Researcher: The target is a CesT family type III secretion system chaperone from Comamonadaceae, possibly one domain of it.

Target sequence: MQAAKDLSRALEKFGVVGLKPRADGRFSLSHDGGRRIDIHPLPDGRLVFEVHLVDLPEADAARVALLERALHFSTTRLPVCHDILCLSPDTDSLLLQSEVPARAGPVAVERALERFLNAADAWSMEHVRGTG

Starting nanobody, numbered sequentially: QVQLQESGGGLVQAGGSLRLSCAASGRDVSDANYAWFRQTPGKEREFVAAIRGSTGRPLYADSVKGRLTISRGNAKNTVSLQMNVLKPDDTAVYYCAAKGYDDGGSKIYWGQGTQVTVSS

A model of the two together, with the target as the first chain:
Amino acid sequence: MQAAKDLSRALEKFGVVGLKPRADGRFSLSHDGGRRIDIHPLPDGRLVFEVHLVDLPEADAARVALLERALHFSTTRLPVCHDILCLSPDTDSLLLQSEVPARAGPVAVERALERFLNAADAWSMEHVRGTG
Amino acid sequence: QVQLQESGGGLVQAGGSLRLSCAASGRDVSDANYAWFRQTPGKEREFVAAIRGSTGRPLYADSVKGRLTISRGNAKNTVSLQMNVLKPDDTAVYYCAAKGYDDGGSKIYWGQGTQVTVSS
């Protein structure tokens, strides 16, 4: 079964029908607050969700403080889910990623997407202002 | 059976705003997901925004990010689409859609549509 079909059926549970992929094969949506969520069906049948959480500050002290908050967030908010905090390849941004195994089916995709969106919202609620 | 009635369309100058409304009536509408679509002549119907009935969570097509806002209306079983900074490319018939969850089957109900025309 192709991951894109499971995604389409899962998205219907959120009211999203007929979403078309971008030229690179990713599906993109925005949720409340303007964050873009990318969903990438991989050739091996997995789905990868990705969202940008925040740009890292340039100043070393502020950067360390944010990374400590990110680690705390991971410990307290993500302990039993497979959502992963990571840095963008250029290390300028904090991202949240999640992976859905191949052939998980549309119910599993829906549950994973709901959890992923909740985690992104939780970060936004905790990250009202940077701490310095 | 679900019936949907859109309102709020019209003519507006570029840069202006409109608020569309959609009222749903009928069986099984209380937890329905709502969506807005739009269509120009000769093109496929395009997804614009959706709101999940159970959580109120909005999702948007990336092309409309930041300019359009879907929300629950003040009245029960209503949804609205606030449209800001309108561009001539936003000219289309806007359709409200509702999808109720009923035994795993997918049924999508459509309104008749409301015309939005953005003059340059």
């Amino acid at each position: 079964m192709q991951a894109a079909k499971d995604l389409s059926r899962a998205l219907e549970k959120f009211g999203v029908v007929g979403l078309k992929p971008r030229a690179d094969g990713r599906f993109s949506l925005s949720h409340d607050g303007g964050r873009r969520i990318d969903i990438h069906p991989l050739p091996d049948g997995r789905l990868v969700f990705e969202v940008h959480l925040v740009d890292l500050p340039e100043a070393d002290a502020a950067r360390v403080a944010l990374l400590e908050r990110a680690l705390h967030f991971s410990t307290t908010r993500l302990p039993v889910c497979h959502d992963i905090l990571c840095l963008s390849p250029d290390t300028d941004s904090l991202l949240l990623q999640s992976e859905v195994p191949a052939r998980a089916g549309p119910v599993a995709v829906e549950r994973a997407l709901e959890r992923f969106l909740n985690a992104a919202d939780a970060w936004s609620m905790e990250h009202v202002r940077g701490t310095g | 059976q679900v019936q949907l009635q859109e309102s709020g369309g019209g003519l507006v100058q570029a840069g202006g705003s409109l608020r569309l409304s959609c009222a749903a009536s009928g069986r099984d509408v209380s937890d329905a997901n709502y969506a807005w679509f739009r269509q120009t002549p000769g093109k496929e119907r395009e997804f614009v925004a959706a709101i999940r009935g159970s959580t109120g969570r909005p999702l948007y097509a990336d092309s409309v990010k930041g300019r359009l806002t879907i929300s629950r209306g003040n009245a029960k079983n209503t949804v609205s689409l606030q449209m800001n900074v309108l561009k001539p490319d936003d000219t289309a018939v806007y359709y409200c859609a509702a999808k109720g969850y009923d035994d795993g089957g997918s049924k999508i109900y459509w309104g008749q549509g409301t015309q939005v025309t953005v003059s340059s």

Modeller: Every structure and binding outcome here is predicted, not measured.

Researcher: Is the first trial, P58→K in the binder's CDR2, worth pursuing for binding?

Modeller: Yes, it is predicted to bind better. Proline rests against target D32. Lysine keeps that contact and adds a backbone-to-backbone hydrogen bond, plausibly because it has the amide hydrogen proline lacks. Binder R57 also gains a salt bridge to D32, and binder F47 meets target L29. This becomes the working design.

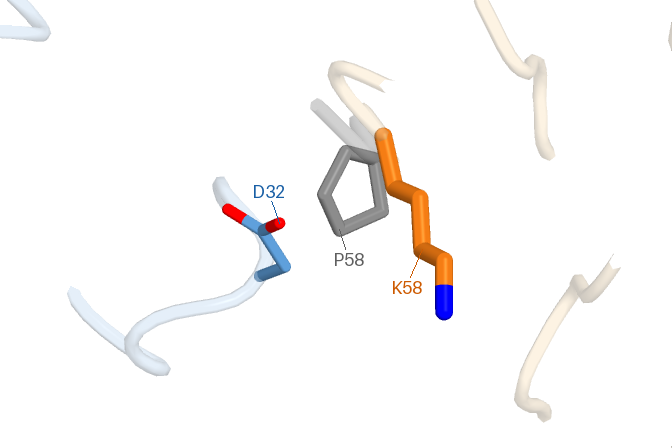
P58→K beside target D32, with the old side chain gray, the new one orange and target residues blue. Only one of the repeated predictions is pictured each time, with dashes for its possible hydrogen bonds; the text counts only contacts that most of the models share.

Researcher: Does R57→N, next door, improve recognition of the target?

Modeller: No, predicted recognition is far worse. Arginine lies against target F14 and L117, hydrogen-bonds to N118, and forms salt bridges with D32, E114 and D121. With asparagine, no reliable pose emerges, suggesting that this small amide cannot stand in for those contacts. R57 stays.

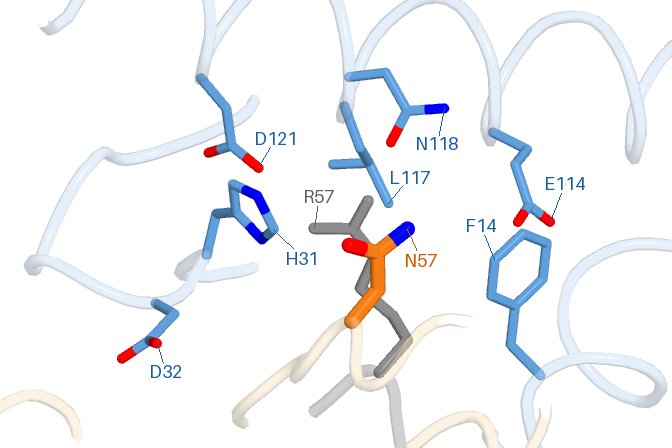
R57→N with target F14, H31, D32, E114, L117, N118 and D121.

Researcher: Would N33→A in CDR1 compromise the binder's hold?

Modeller: Unlikely; the hold is predicted to tighten. Asparagine only grazes target E12, K13 and G15, and alanine just brushes K13, F14 and G15, so the contacts don't explain the gain. A33 joins the working design.

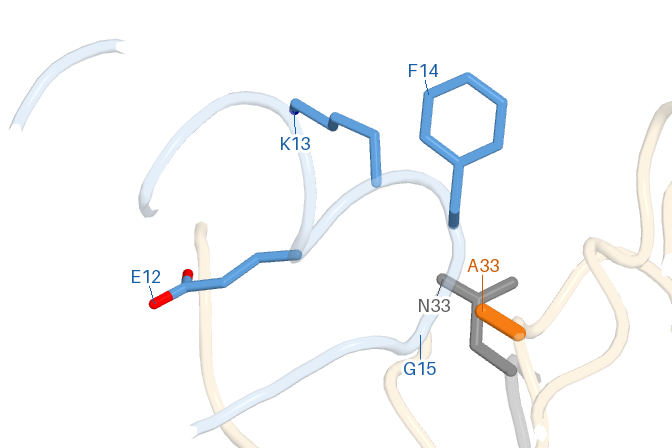
N33→A with target E12, K13, F14 and G15.

Researcher: Suppose we introduce R57→E. What happens to binding?

Modeller: Predicted binding drops sharply, leaving no dependable pose. Arginine pairs with target E114 and D121, which would probably repel glutamate. Neutral asparagine fares badly too, though, so lost contacts against target F14 and L117 may also matter. We keep R57.

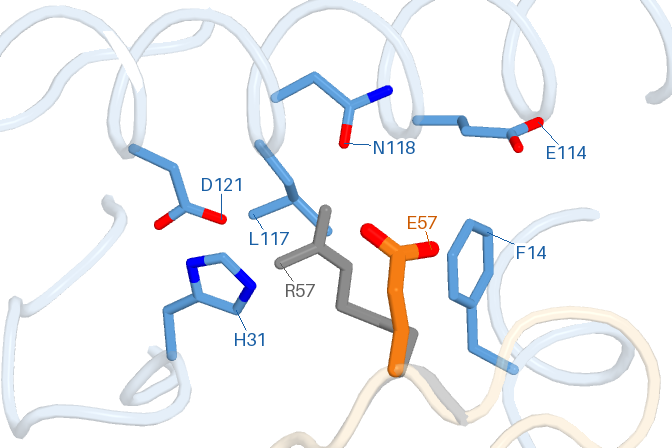
R57→E with target F14, H31, E114, L117, N118 and D121.

Researcher: True or false: with R52→T in CDR2, the binder holds less tightly than the working design.

Modeller: True, far less tightly in the prediction. Arginine lies along target F14, hydrogen-bonds to the K13 backbone, and forms salt bridges with the helical residues E110 and E114. The threonine variant has no convincing pose, probably because it lacks the reach and charge for that acidic patch. R52 stays.

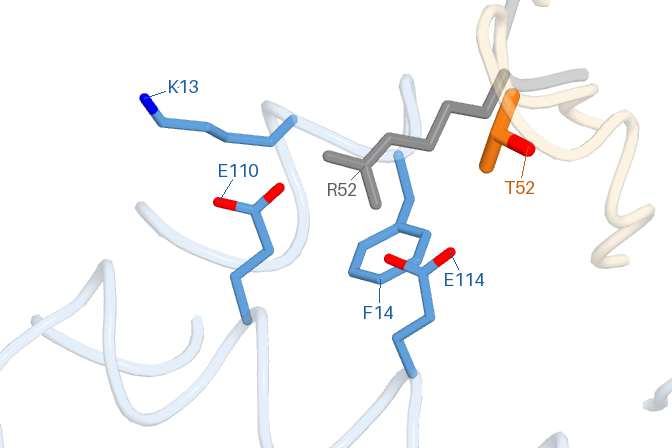
R52→T with target K13, F14, E110 and E114.

Researcher: Does R52→K make this a weaker binder?

Modeller: Not weaker, just about equivalent as modelled. Lysine retains the contact with target F14 and the salt bridges to E110 and E114, while losing the hydrogen bond to K13. That bond therefore looks dispensable when a long, positive side chain remains. The working design keeps arginine.

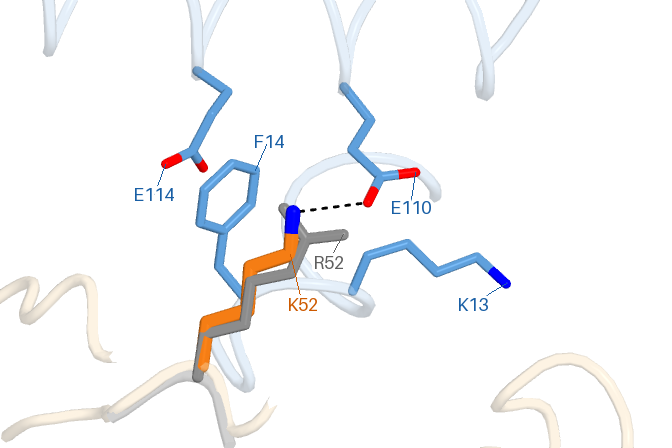
R52→K with target K13, F14, E110 and E114.

Researcher: Is R52→S worth pursuing for binding?

Modeller: No, it is predicted to bind far worse. Serine scarcely reaches target K13 and F14, and the salt bridges to E110 and E114 vanish. This supports the inference that position 52 needs length and positive charge, so the mutation is dropped.

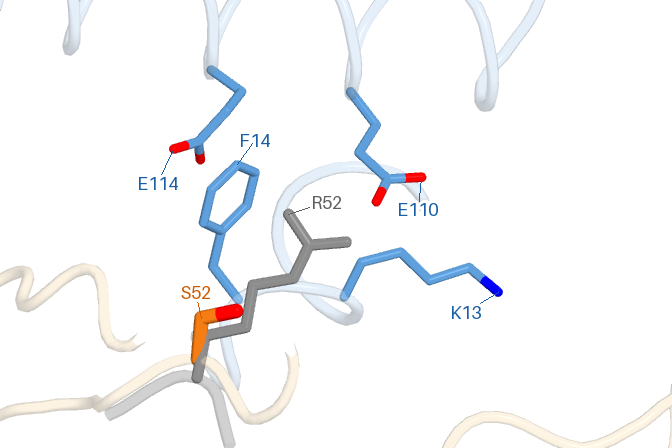
R52→S with target K13, F14, E110 and E114.

Researcher: Does R57→H confer better recognition?

Modeller: Yes, predicted recognition improves. Histidine gives up arginine's salt bridges to target E114 and D121 and its F14 contact, but sits against H31, E114 and L117 and hydrogen-bonds to E114 and N118. Elsewhere, binder A33 settles against target F14, binder A35 meets G15, and binder T55 hydrogen-bonds to E114. Binder R52 loses target K13, and binder D62 no longer rests on target R36.

Salt bridges from position 57 thus seem optional. A ring that both packs and hydrogen-bonds may suit this partly hydrophobic, partly polar site in a way asparagine and glutamate don't. H57 is carried forward.

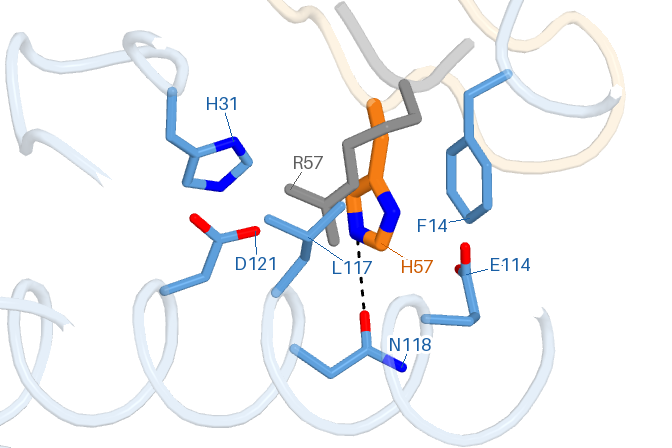
R57→H with target F14, H31, E114, L117, N118 and D121.

Researcher: Would A33→K loosen the hold?

Modeller: Yes, severely, according to the prediction. Alanine now nestles against target F14, whereas the lysine variant finds no trustworthy pose. A long, charged side chain may crowd that spot or sit badly near target K13. We retain A33.

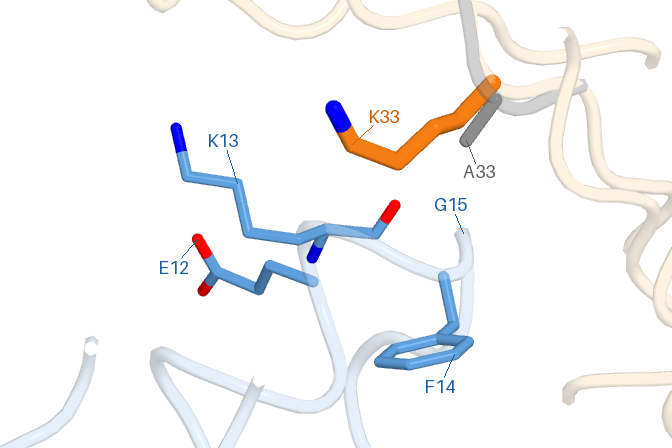
A33→K laid onto the earlier design's pose, with target E12, K13, F14 and G15.

Researcher: What happens to binding if we combine the binder's S30→G in CDR1 with G53→W and T55→S in CDR2?

Modeller: Predicted binding increases. Binder positions 30 and 53 make no lasting target contact before or after. Serine 55 keeps threonine's hydrogen bond to target E114 but not its packing there, and binder H57 now also rests against target N118. These small shifts don't clearly explain the gain, and no single mutation can take the credit. All three enter the working design.

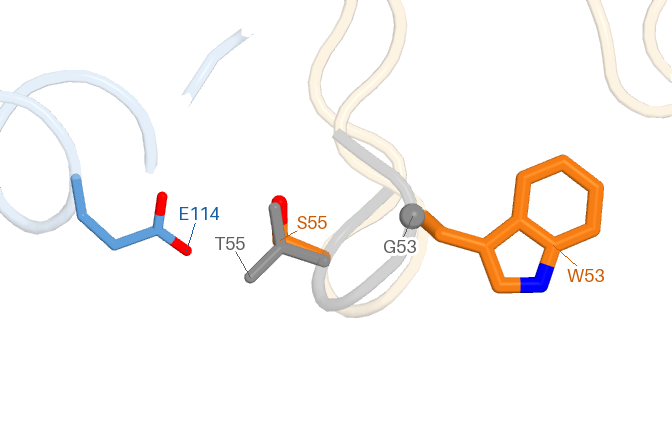
T55→S and G53→W with target E114.

Researcher: True or false: R52→T, made on this updated working design, weakens binding.

Modeller: True, predicted binding is again far weaker. Threonine hardly reaches target E110 and E114, losing arginine's salt bridges and F14 contact. Binder A33, A35 and A50 also lose their contacts with target F14 and G15. New hydrogen bonds from binder S54 and S55 to target E114, and a contact between binder F47 and target L19, apparently cannot compensate. R52 remains.

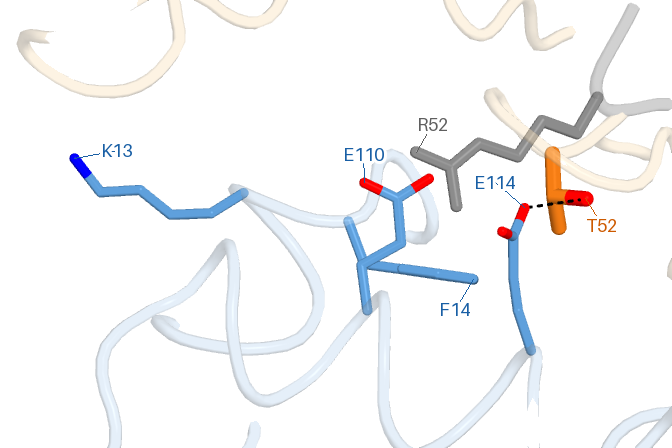
R52→T with target K13, F14, E110 and E114.

Researcher: Can you tell me whether G56→N in CDR2 makes a weaker binder?

Modeller: It is predicted to be about equivalent. Neither glycine nor asparagine touches the target consistently, which probably explains the indifference. We keep G56.

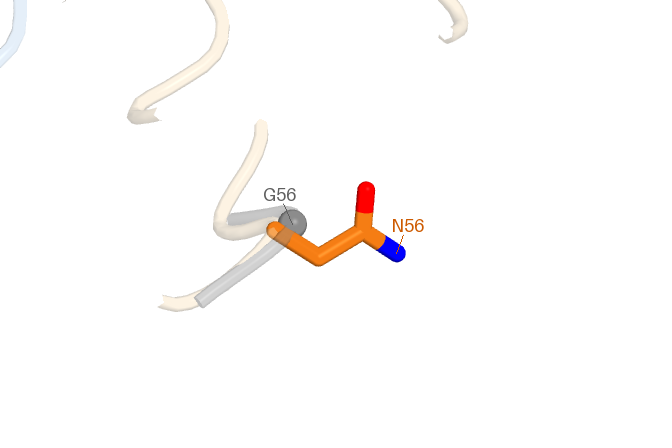
G56→N, with no target residue close enough to draw.

Researcher: Is a CDR2 variant with A50→S, K58→Y and L59→M worth pursuing?

Modeller: No, it is predicted to bind far worse. Serine 50 keeps alanine's contact with target G15 and adds a hydrogen bond to the F14 backbone. Tyrosine 58 stays against target D32, with its backbone bonding to D32 instead of H31. Methionine 59 keeps leucine's contacts with target V16 and L117 but trades F14 and L29 for H31. Binder H57 also switches a hydrogen bond from target E114 to H31.

Poorer hydrophobic packing could outweigh the new bonds, but this trial cannot single out one mutation. None is kept.

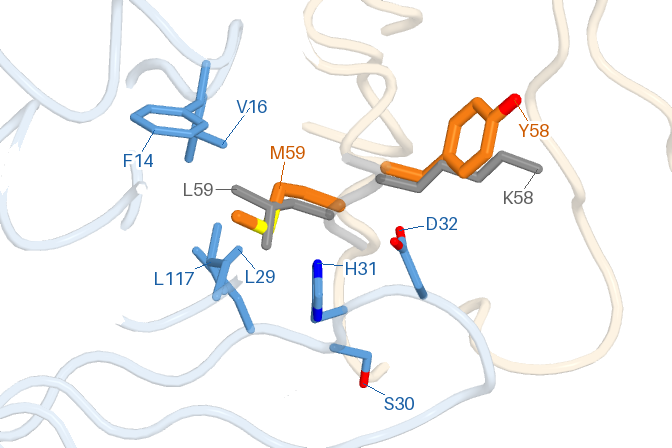
L59→M and K58→Y with target F14, V16, L29, S30, H31, D32 and L117.

Researcher: Does G105→L in CDR3 improve recognition?

Modeller: No, predicted recognition is essentially unaffected. Glycine only skims target K13, and leucine makes no persistent contact, so its hydrophobic bulk seems to find no partner. G105 stays.

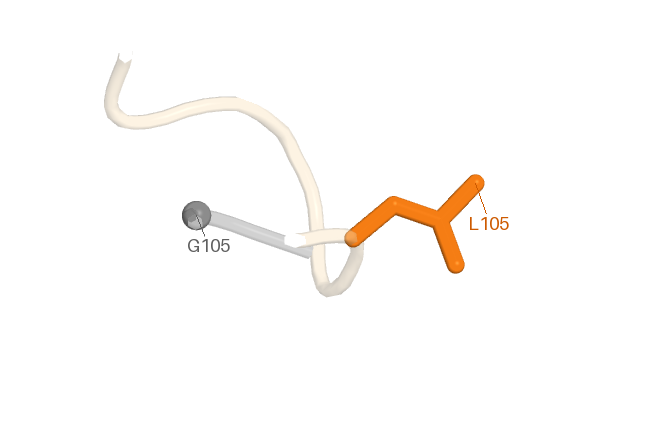
G105→L with the old binder laid onto the new pose and no target residue close enough to draw.

Researcher: Would K58→R compromise the hold?

Modeller: Unlikely; the modelled hold stays about the same. Arginine preserves lysine's backbone hydrogen bond to target H31 and its contact with D32, and adds a salt bridge to D32. That brings no evident benefit, perhaps because the backbone matters more here. We keep K58.

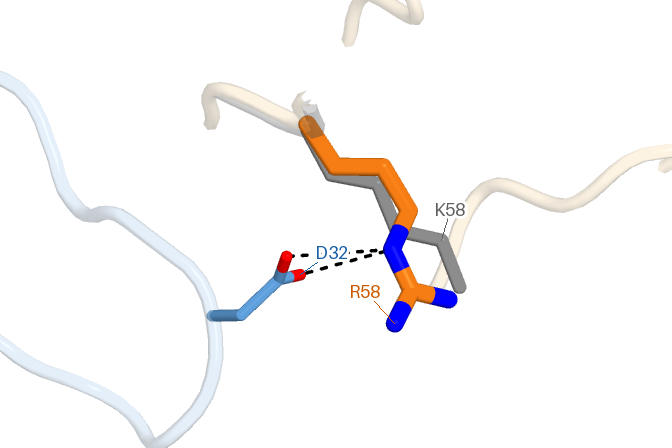
K58→R beside target D32.

Researcher: And if we introduce S55→R, what happens to binding?

Modeller: Predicted binding decreases. Serine's hydrogen bond to target E114 gives way to a salt bridge and packing against the same residue. The contacts alone don't explain the loss, though binder R52 and H57 already engage E114, and arginine may crowd them. S55 stays.

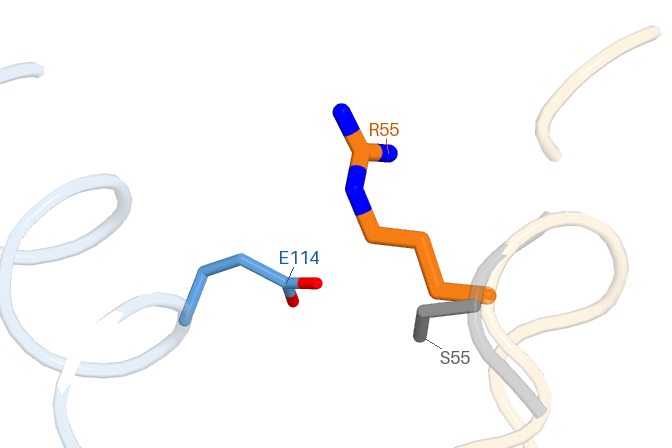
S55→R beside target E114.

Researcher: Which design is best overall?

Modeller: The working design carrying S30→G, N33→A, G53→W, T55→S, R57→H and P58→K. It is predicted to bind far better than the start, with a confidently modelled interface.

Final sequence: QVQLQESGGGLVQAGGSLRLSCAASGRDVGDAAYAWFRQTPGKEREFVAAIRWSSGHKLYADSVKGRLTISRGNAKNTVSLQMNVLKPDDTAVYYCAAKGYDDGGSKIYWGQGTQVTVSS

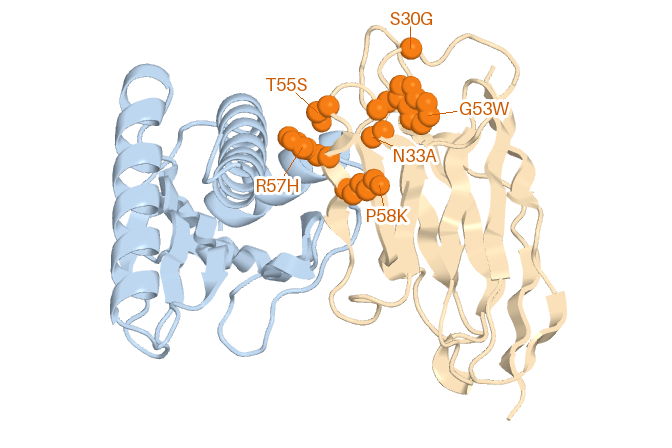
The whole final complex, with the target pale blue, the binder pale orange and side chains that differ from the start as orange spheres.

Researcher: What does this target want from a binder?

Modeller: The predictions favor an interface centered on CDR2. Position 52 needs a long, positive side chain, arginine or lysine, to reach past target F14 to E110 and E114. Histidine does best of those tried at 57, against target H31, L117 and N118. Position 58 favors lysine or arginine over proline, with its backbone bonding near target H31 and D32. Small residues suit 33, against target F14, and 55, where a hydroxyl meets E114.

Binder L59 contacts the hydrophobic target residues F14, V16, L29 and L117, supported by binder F47 on V16 and L29 and binder F37 and I108 on V17. Framework Y60, D62 and K65 engage the target strand around S30. None of these is tested alone, so their importance is inferred from the model.

The predictions argue against serine or threonine at 52, asparagine or glutamate at 57, lysine at 33, arginine at 55, and the combination of S50, Y58 and M59. They show little to gain from the mutations at 56 and 105, or from adding a salt bridge for its own sake.